Scientist: The target is a DUF1273 domain-containing protein from an Oscillospiraceae bacterium: MIVAFCGHSSYVQSIDDEKKVLALLEDLVGDKPCELFLGEYGSFDSFAYRCAKKFKGARLDRTLVFVTPYLSEKYHKNNTENARDRFDQVLYPPLESVPLRYAISRRNRWIAEQADVLIAFVTHAYGGAYTMYRHAKRKGCAVYNIAPQGIE

The starting design is a 92-residue minibinder: MAELRLGDGKIYSEDNSTADSDDDDFQSRLSGDDIYSAKREGDSFYFRLNGNVVFEWNAKTKRLLLKGSPSSVSRFRVSLDDDDDLVIREKQ

Co-folded model of the target and the binder:
């Protein structure tokens, strides 16, 4: 089972958000083996990582996967030692035929096509997180939006 | 470096095409004294630079794992061809 996450870059964690995500993970995944597809930057990416790490605990059958949009040394030098310590795997979708300005959106599209479950924080019908959310729904991914007011 | 293609149970090189064989091993010289190799183990291919794994490619799941250091990974360009086989090239 593949679980992915997306949220607006302006995300500010509310006090109940972690409980919501952990309850979703327990309900949807339970005792099944899973892969948690994660980014590394942004407030929602950091929040998703903390939830995923807590859900993994000591379970070797819960895999933390960083899905990177880039191969570049500069990008990975700034983050790779931390990535190896924080994640079980580093996965790159082969995206080099794509112009670099589209690497993140194409990585997100790839994730949305792979995921069985998407846990999202989406509050408006525009931006990268909304685009990923819509694509996942079109591809038949089970999508769960934790935004209390939904999409406005 | 010649283009290296990983898929369909085979390793192909632009300079040493081994069409129709299940070649499980390949080794060649990169620039300078560096040596690269690729080895198939089941559905997975392991691309090494100087003995150290840089990429692990699963041809069945079509997943590419980055195993090498940032400097080793960044020496290469990777893409998929029309058959969804992994293509590895040295970055210029």
């Amino acid at each position: 089972m593949i679980v992915a996450f997306c949220g607006h870059s302006s995300y500010v964690q509310s006090i109940d958000d972690e409980k919501k995500v952990l309850a979703l993970l327990e309900d949807l995944v339970g005792d099944k083996p899973c892969e948690l597809f994660l980014g590394e930057y942004g407030s929602f990416d950091s929040f998703a990582y903390r939830c995923a790490k807590k859900f993994k605990g000591a379970r070797l059958d819960r895999t933390l996967v960083f899905v990177t949009p880039y191969l570049s040394e500069k990008y990975h030098k700034n983050n790779t030692e931390n990535a190896r310590d924080r994640f079980d795997q580093v996965l790159y979708p082969p995206l080099e035929s794509v112009p670099l300005r589209y690497a993140i959106s194409r990585r997100n599209r790839w994730i949305a096509e792979q995921a069985d479950v998407l846990i999202a924080f989406v509050t408006h019908a525009y931006g990268g997180a909304y685009t990923m959310y819509r694509h996942a729904k079109r591809k038949g991914c089970a999508v769960y939006n934790i935004a209390p007011q939904g999409i406005e | 470096m010649a283009e290296l293609r990983l898929g369909d149970g085979k390793i192909y090189s632009e300079d040493n095409s081994t069409a129709d064989s299940d070649d499980d091993d390949f080794q060649s010289r990169l620039s300078g004294d560096d040596i690269y190799s690729a080895k198939r183990e089941g559905d997975s291919f392991y691309f090494r630079l100087n003995g150290n794994v840089v990429f692990e490619w699963n041809a069945k799941t079509k997943r590419l794992l980055l195993k090498g250091s940032p400097s080793s990974v960044s020496r290469f360009r990777v893409s998929l061809d029309d058959d969804d086989d992994l293509v590895i090239r040295e970055k210029q």

Where do they meet?

Colleague: Binder strand residues 63 to 66 pair with the target strand spanning Q89 to Y92. A binder helix meets target L71, E73 and H76, and the next strand reaches target P94 and E96. All structures and binding outcomes here are computed, not measured.

Scientist: Take S to K at position 71, S to Q at 74 and R to Q at 77. Binder S74 rests on target E73, while S71 and R77 only graze the target.

Colleague: Predicted affinity is lower than for the starting design, which remains the parent sequence. Q74 meets target S72 and hydrogen-bonds to the E73 backbone, but K71 and Q77 find no steady partner. The cause is unclear.

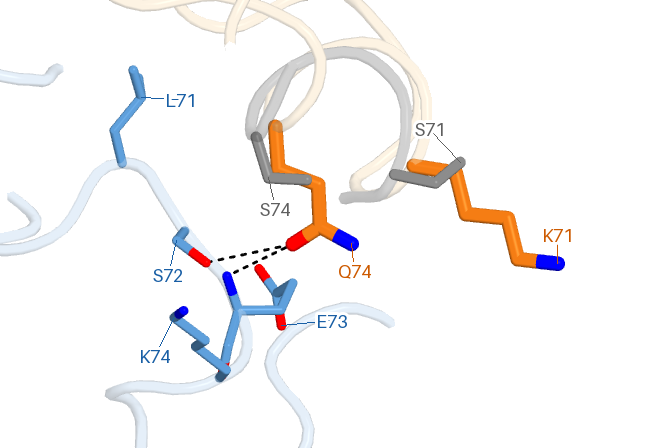
Binder S74Q and S71K near target S72 and E73, with old side chains gray, new ones orange and target residues blue. In every panel, a dashed line is a polar contact in that particular model; the text follows the consensus of the predictions, so the two can differ.

Scientist: What about R to L at 63 with L to I at 65? R63 forms a salt bridge with target E35 and lies against F37 and L91; L65 covers target Q89 and L91.

Colleague: That variant is expected to be a much weaker binder. L63 touches target W110 instead, and I65 keeps only L91. Losing the charge pair probably contributes.

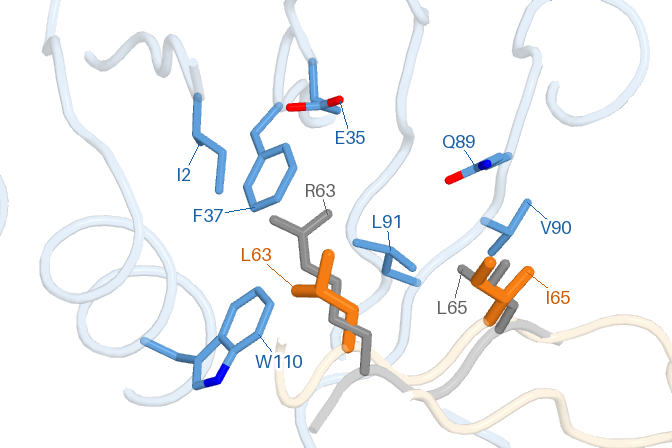
Binder R63L and L65I near target E35, Q89, L91 and W110.

Scientist: And L to R at 66, S to D at 71 and L to N at 80? L66 sits against target L71, V90 and Y92, and L80 against target P94.

Colleague: It is far less likely to bind, by the model, and has no reliable placement. Putting a charge into the hydrophobic patch around binder 66 is a plausible cause.

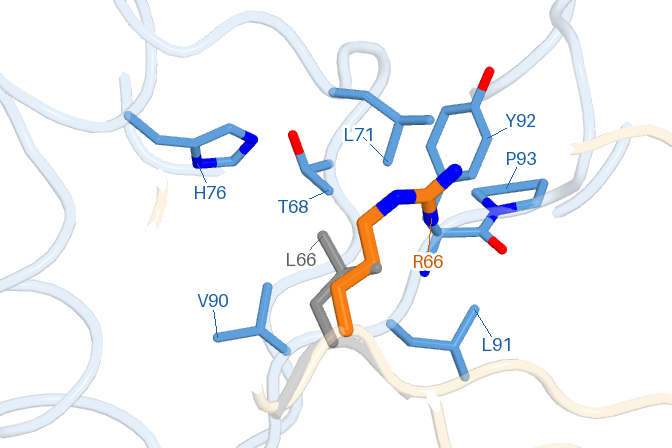
Binder L66R, overlaid on the parent's pose, near target L71, V90 and Y92.

Scientist: Suppose we make L to V at 64, G to A at 68 and R to E at 77. L64 pairs its backbone with target Y92; G68 and R77 brush target R84 and E96, respectively.

Colleague: Predicted affinity drops. V64 keeps the pairing and adds target P94, but binder K67 loses its backbone bond to target R84. E77 has no steady contact, and target E96 may repel it.

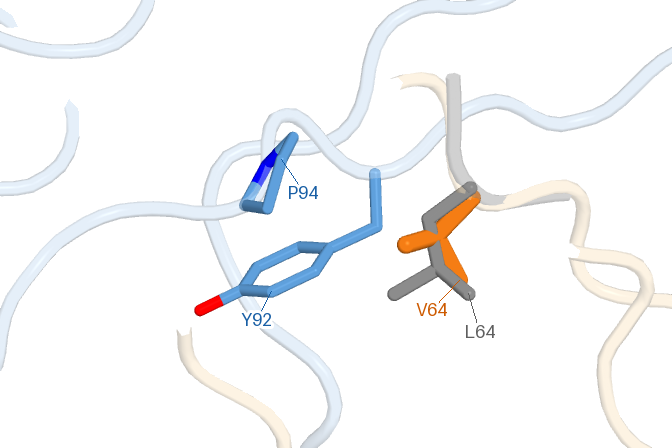
Binder L64V beside target Y92 and P94.

Scientist: How about S to Q at 69, P to S at 70 and F to I at 76? P70 leans on target E73 and H76; the other two hardly make contact.

Colleague: The model makes binding much less likely. S70 gains hydrogen bonds to target E81 and the K77 backbone, while the bond to target R84 disappears. Proline's rigidity may help position this helix.

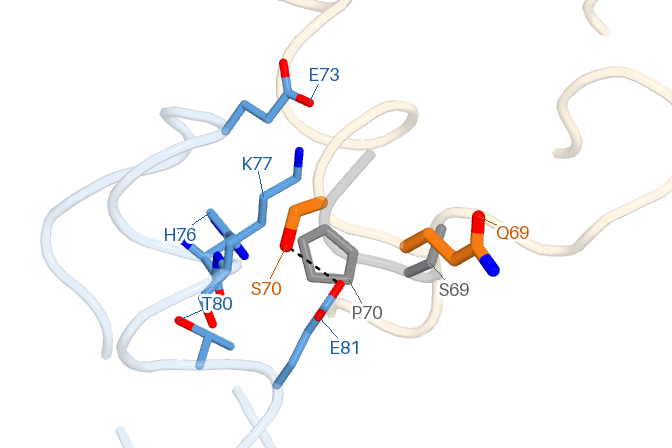
Binder P70S and S69Q near target E73, H76, K77 and E81.

Scientist: Consider R to Q at 63, the partner of target E35, with S to N at 69, which skims target R84.

Colleague: Predicted affinity is much lower. N69 still only skims, while Q63 retains just target L91. Neutral glutamine cannot form the salt bridge, the likeliest explanation.

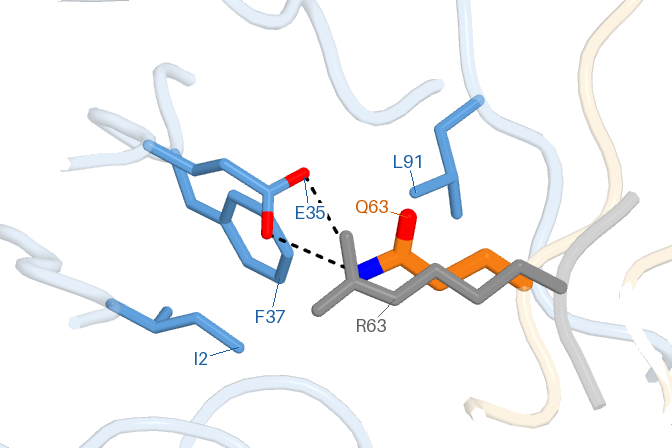
Binder R63Q near target E35, F37 and L91.

Scientist: What of S to D at 71, V to S at 73 and S to T at 74? V73 contacts target L71, and both serines lie by target E73.

Colleague: A much weaker binder is expected. S73 scarcely reaches target L71, T74 moves to target S72, and the R84 bond is lost. A small polar residue probably covers that leucine poorly.

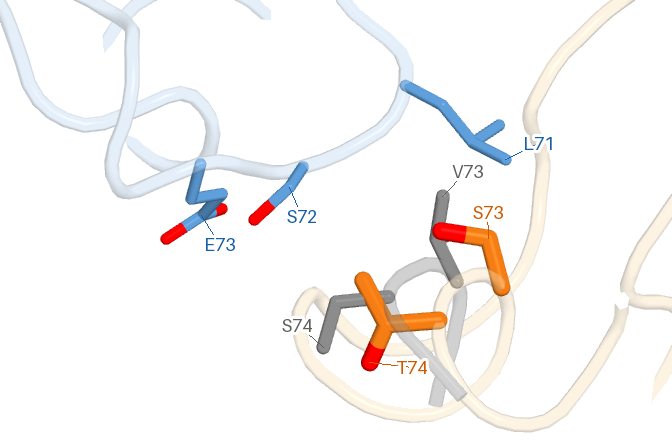
Binder S74T and V73S near target L71, S72 and E73.

Scientist: Now L to F at both 65 and 86. L65 lies across target Q89 and L91, and L86 just reaches target P94.

Colleague: By the model, this is far less likely to bind. F65 keeps both partners and F86 has no steady one. These contacts don't explain so large a loss.

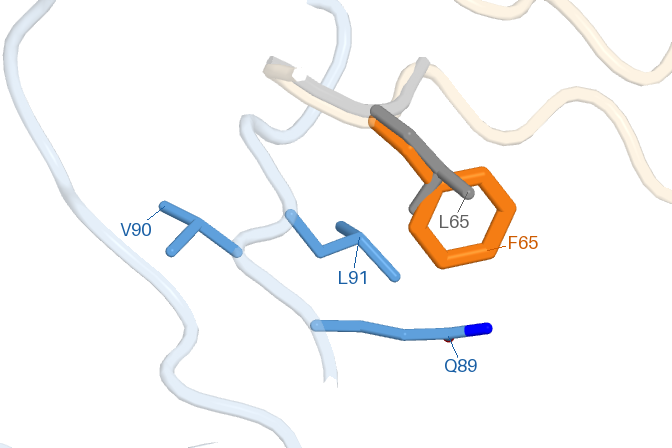
Binder L65F against target Q89, V90 and L91.

Scientist: And L to V at 64, paired with target Y92, plus S to R at 74, against target E73?

Colleague: Predicted affinity falls sharply. V64 stays paired and adds packing on target Y92, while binder V78 trades Y92 for target L71. R74 only grazes target E73, so opposite charges alone apparently don't secure a salt bridge.

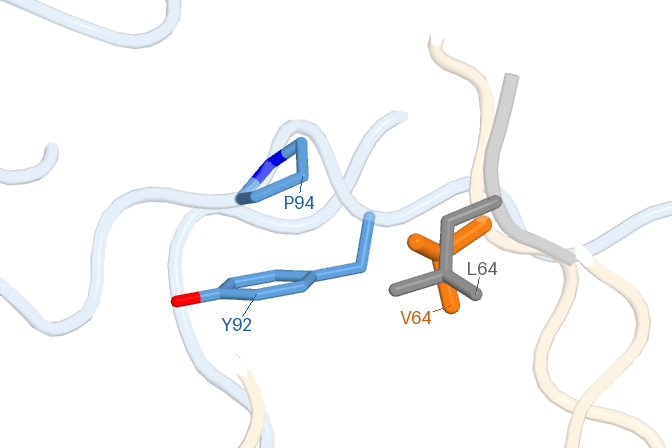
Binder L64V next to target Y92 and P94.

Scientist: Take D to N at 22, V to Y at 73 and L to R at 80. D22 has no steady target contact, V73 touches target L71, and L80 touches target P94.

Colleague: This variant is expected to be a stronger binder and becomes the parent sequence. Y73 spans target L71 and H76, hydrogen-bonding to the histidine. R80 keeps P94 and adds a salt bridge and backbone bond to target E96. Both seem to preserve nonpolar contact while reaching a polar neighbour, though neither is tested alone. N22 stays uninvolved.

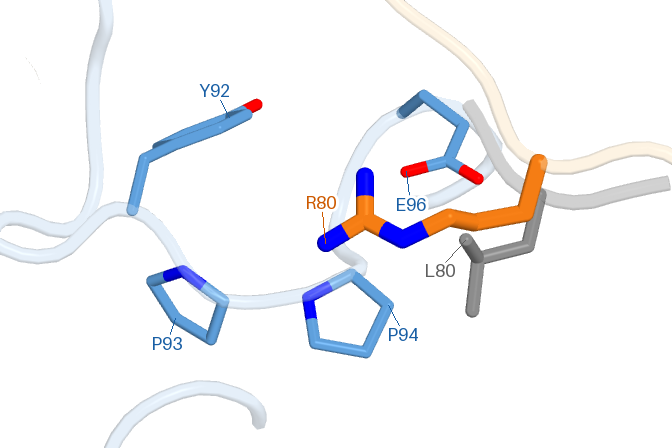
Binder L80R beside target P94 and E96.

Scientist: From that parent, what about R to I at 63 and L to M at 66? They hold target E35 and the L71, V90 and Y92 patch, respectively.

Colleague: Much lower affinity is predicted, and the binder shifts. I63 lands on target L71 and H76, while M66 meets target L91 and W110 and pairs with Y92 instead of V90. The original residues may help set the strand's register.

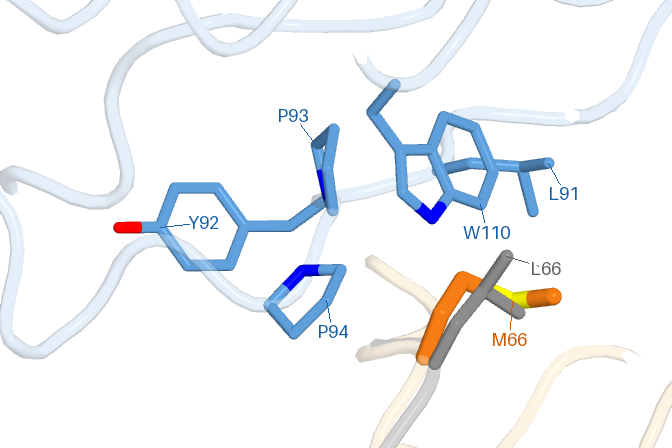
Binder L66M, with the old binder overlaid on the new pose, near target L91, Y92 and W110.

Scientist: Suppose K to D at 10, Y to L at 73 and R to L at 80. K10 has no steady contact; Y73 holds target L71 and H76, and R80 holds target P94 and E96.

Colleague: It is less likely to bind, by the model. L73 only rests on target H76, and L80 only on P94. The missing polar bonds probably matter, despite new contacts elsewhere with target R84 and K77.

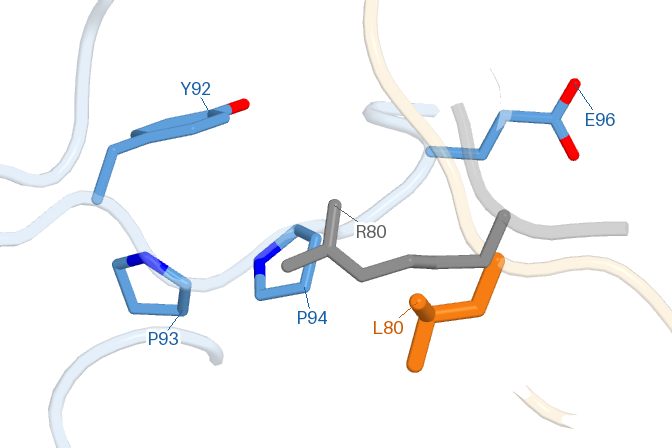
Binder R80L near target P94 and E96.

Scientist: And L to I at 66, in the hydrophobic patch, with R to S at 80, the partner of target P94 and E96?

Colleague: The expectation is a far weaker binder. I66 keeps the same partners, but S80 loses target E96 and hardly reaches P94. Serine is probably too short, though isoleucine's branching could also cost something.

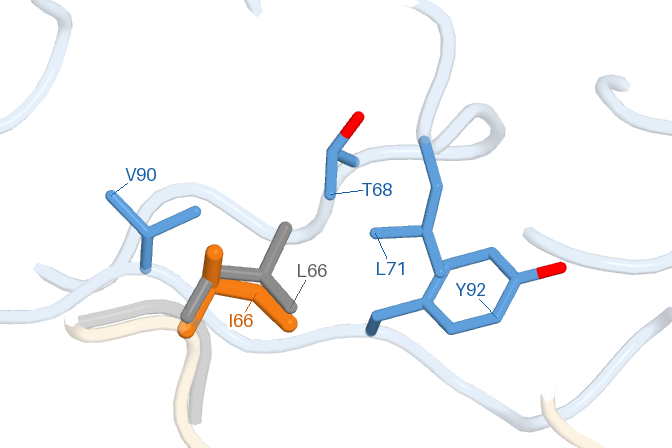
Binder L66I among target L71, V90 and Y92.

Scientist: How about L to I at 65, P to I at 70 and S to D at 71? L65 covers target Q89 and L91, P70 meets target E73 and H76, and S71 brushes that glutamate.

Colleague: Predicted affinity is far lower. I70 adds target E81, but I65 loses most of its packing and D71 sits close to target E73. Poorer strand contact and charge repulsion may both contribute.

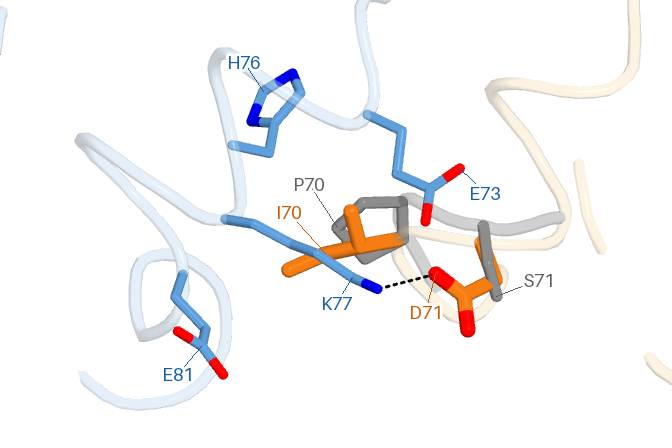
Binder P70I and S71D near target E73, H76 and E81.

Scientist: Consider L to Y at 65, L to F at 66 and R to K at 80. The leucines grip the target's Q89 to Y92 strand, and R80 binds target E96.

Colleague: Binding is much less likely, by the model, which cannot place this variant with confidence. Two adjacent aromatic rings may crowd the paired strands, but that is a guess.

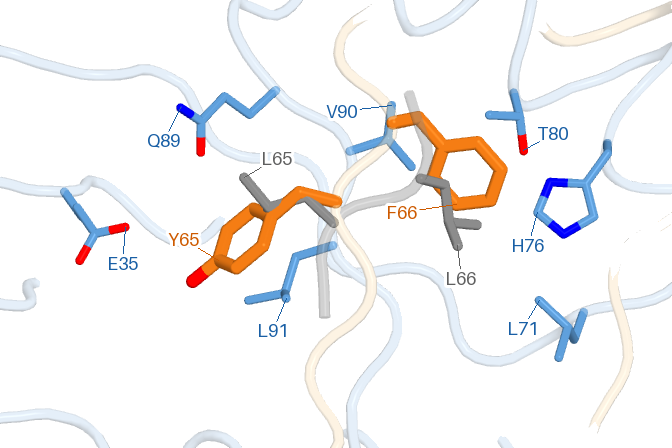
Binder L66F and L65Y near target L71, Q89, V90 and L91.

Scientist: What of Y to R at 12 and V to A at 78? Y12 has no steady contact, and V78 rests on target Y92.

Colleague: Predicted affinity is higher, making this the parent sequence. A78 forms a backbone hydrogen bond to target E96, and binder L64 now packs on Y92. Binder R77 gains contact with E96 as R80 gives some up. The smaller side chain may let the strand settle differently, though an indirect effect of R12, which stays off the target, is possible.

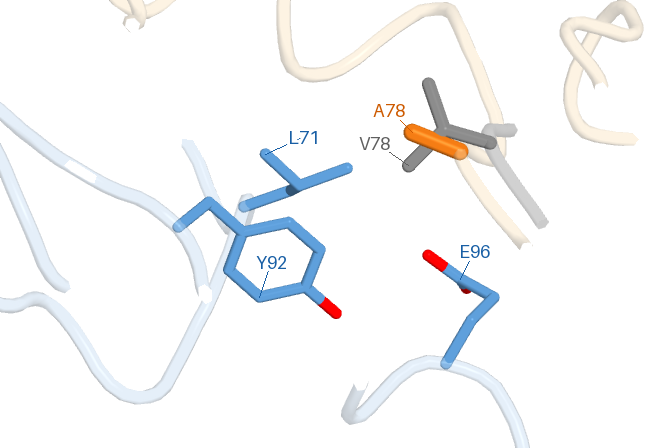
Binder V78A near target L71, Y92 and E96.

Scientist: And R to Y at 63 with L to M at 64? R63 bridges to target E35, while L64 both pairs with and packs on target Y92.

Colleague: That is expected to be a much weaker binder. Y63 touches target L91 and W110 without the salt bridge, and M64 keeps only the backbone pairing. Either loss could matter.

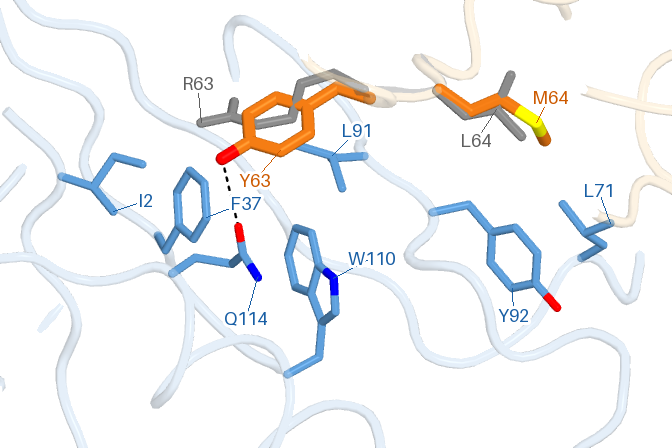
Binder R63Y and L64M near target L91, Y92 and W110.

Scientist: Which design comes out best overall?

Colleague: The one carrying R12, N22, Y73, A78 and R80: MAELRLGDGKIRSEDNSTADSNDDDFQSRLSGDDIYSAKREGDSFYFRLNGNVVFEWNAKTKRLLLKGSPSSYSRFRASRDDDDDLVIREKQ

Its predicted affinity is much higher than the starting design's, and its interface is modelled with confidence. Here the salt bridge to target E96 comes from binder R77, while R80 rests on target P94.

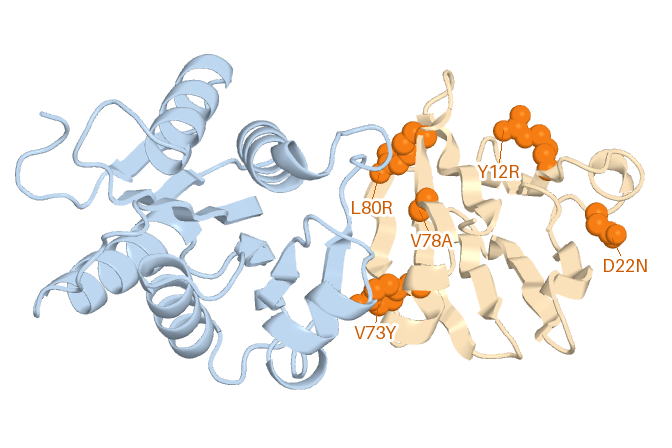
The final complex, target pale blue and binder pale orange, with side chains that differ from the start as orange spheres.

Scientist: So what does this target want from a binder?

Colleague: The predictions favor a strand paired with target V90 and Y92, with arginine at binder 63 for target E35 and leucines at 64 to 66 for the surrounding, largely nonpolar surface. In the helix they favor proline at 70 and tyrosine at 73, covering target L71 and H76. Near target P94 and E96, they favor alanine at 78 between arginines at 77 and 80.

They disfavor losing the charge at 63, putting aromatic or beta-branched residues in place of those leucines, placing acids near target E73 or E96, and using small polar residues at 73 or 80. Because every variant combines mutations, each single-position preference remains an inference.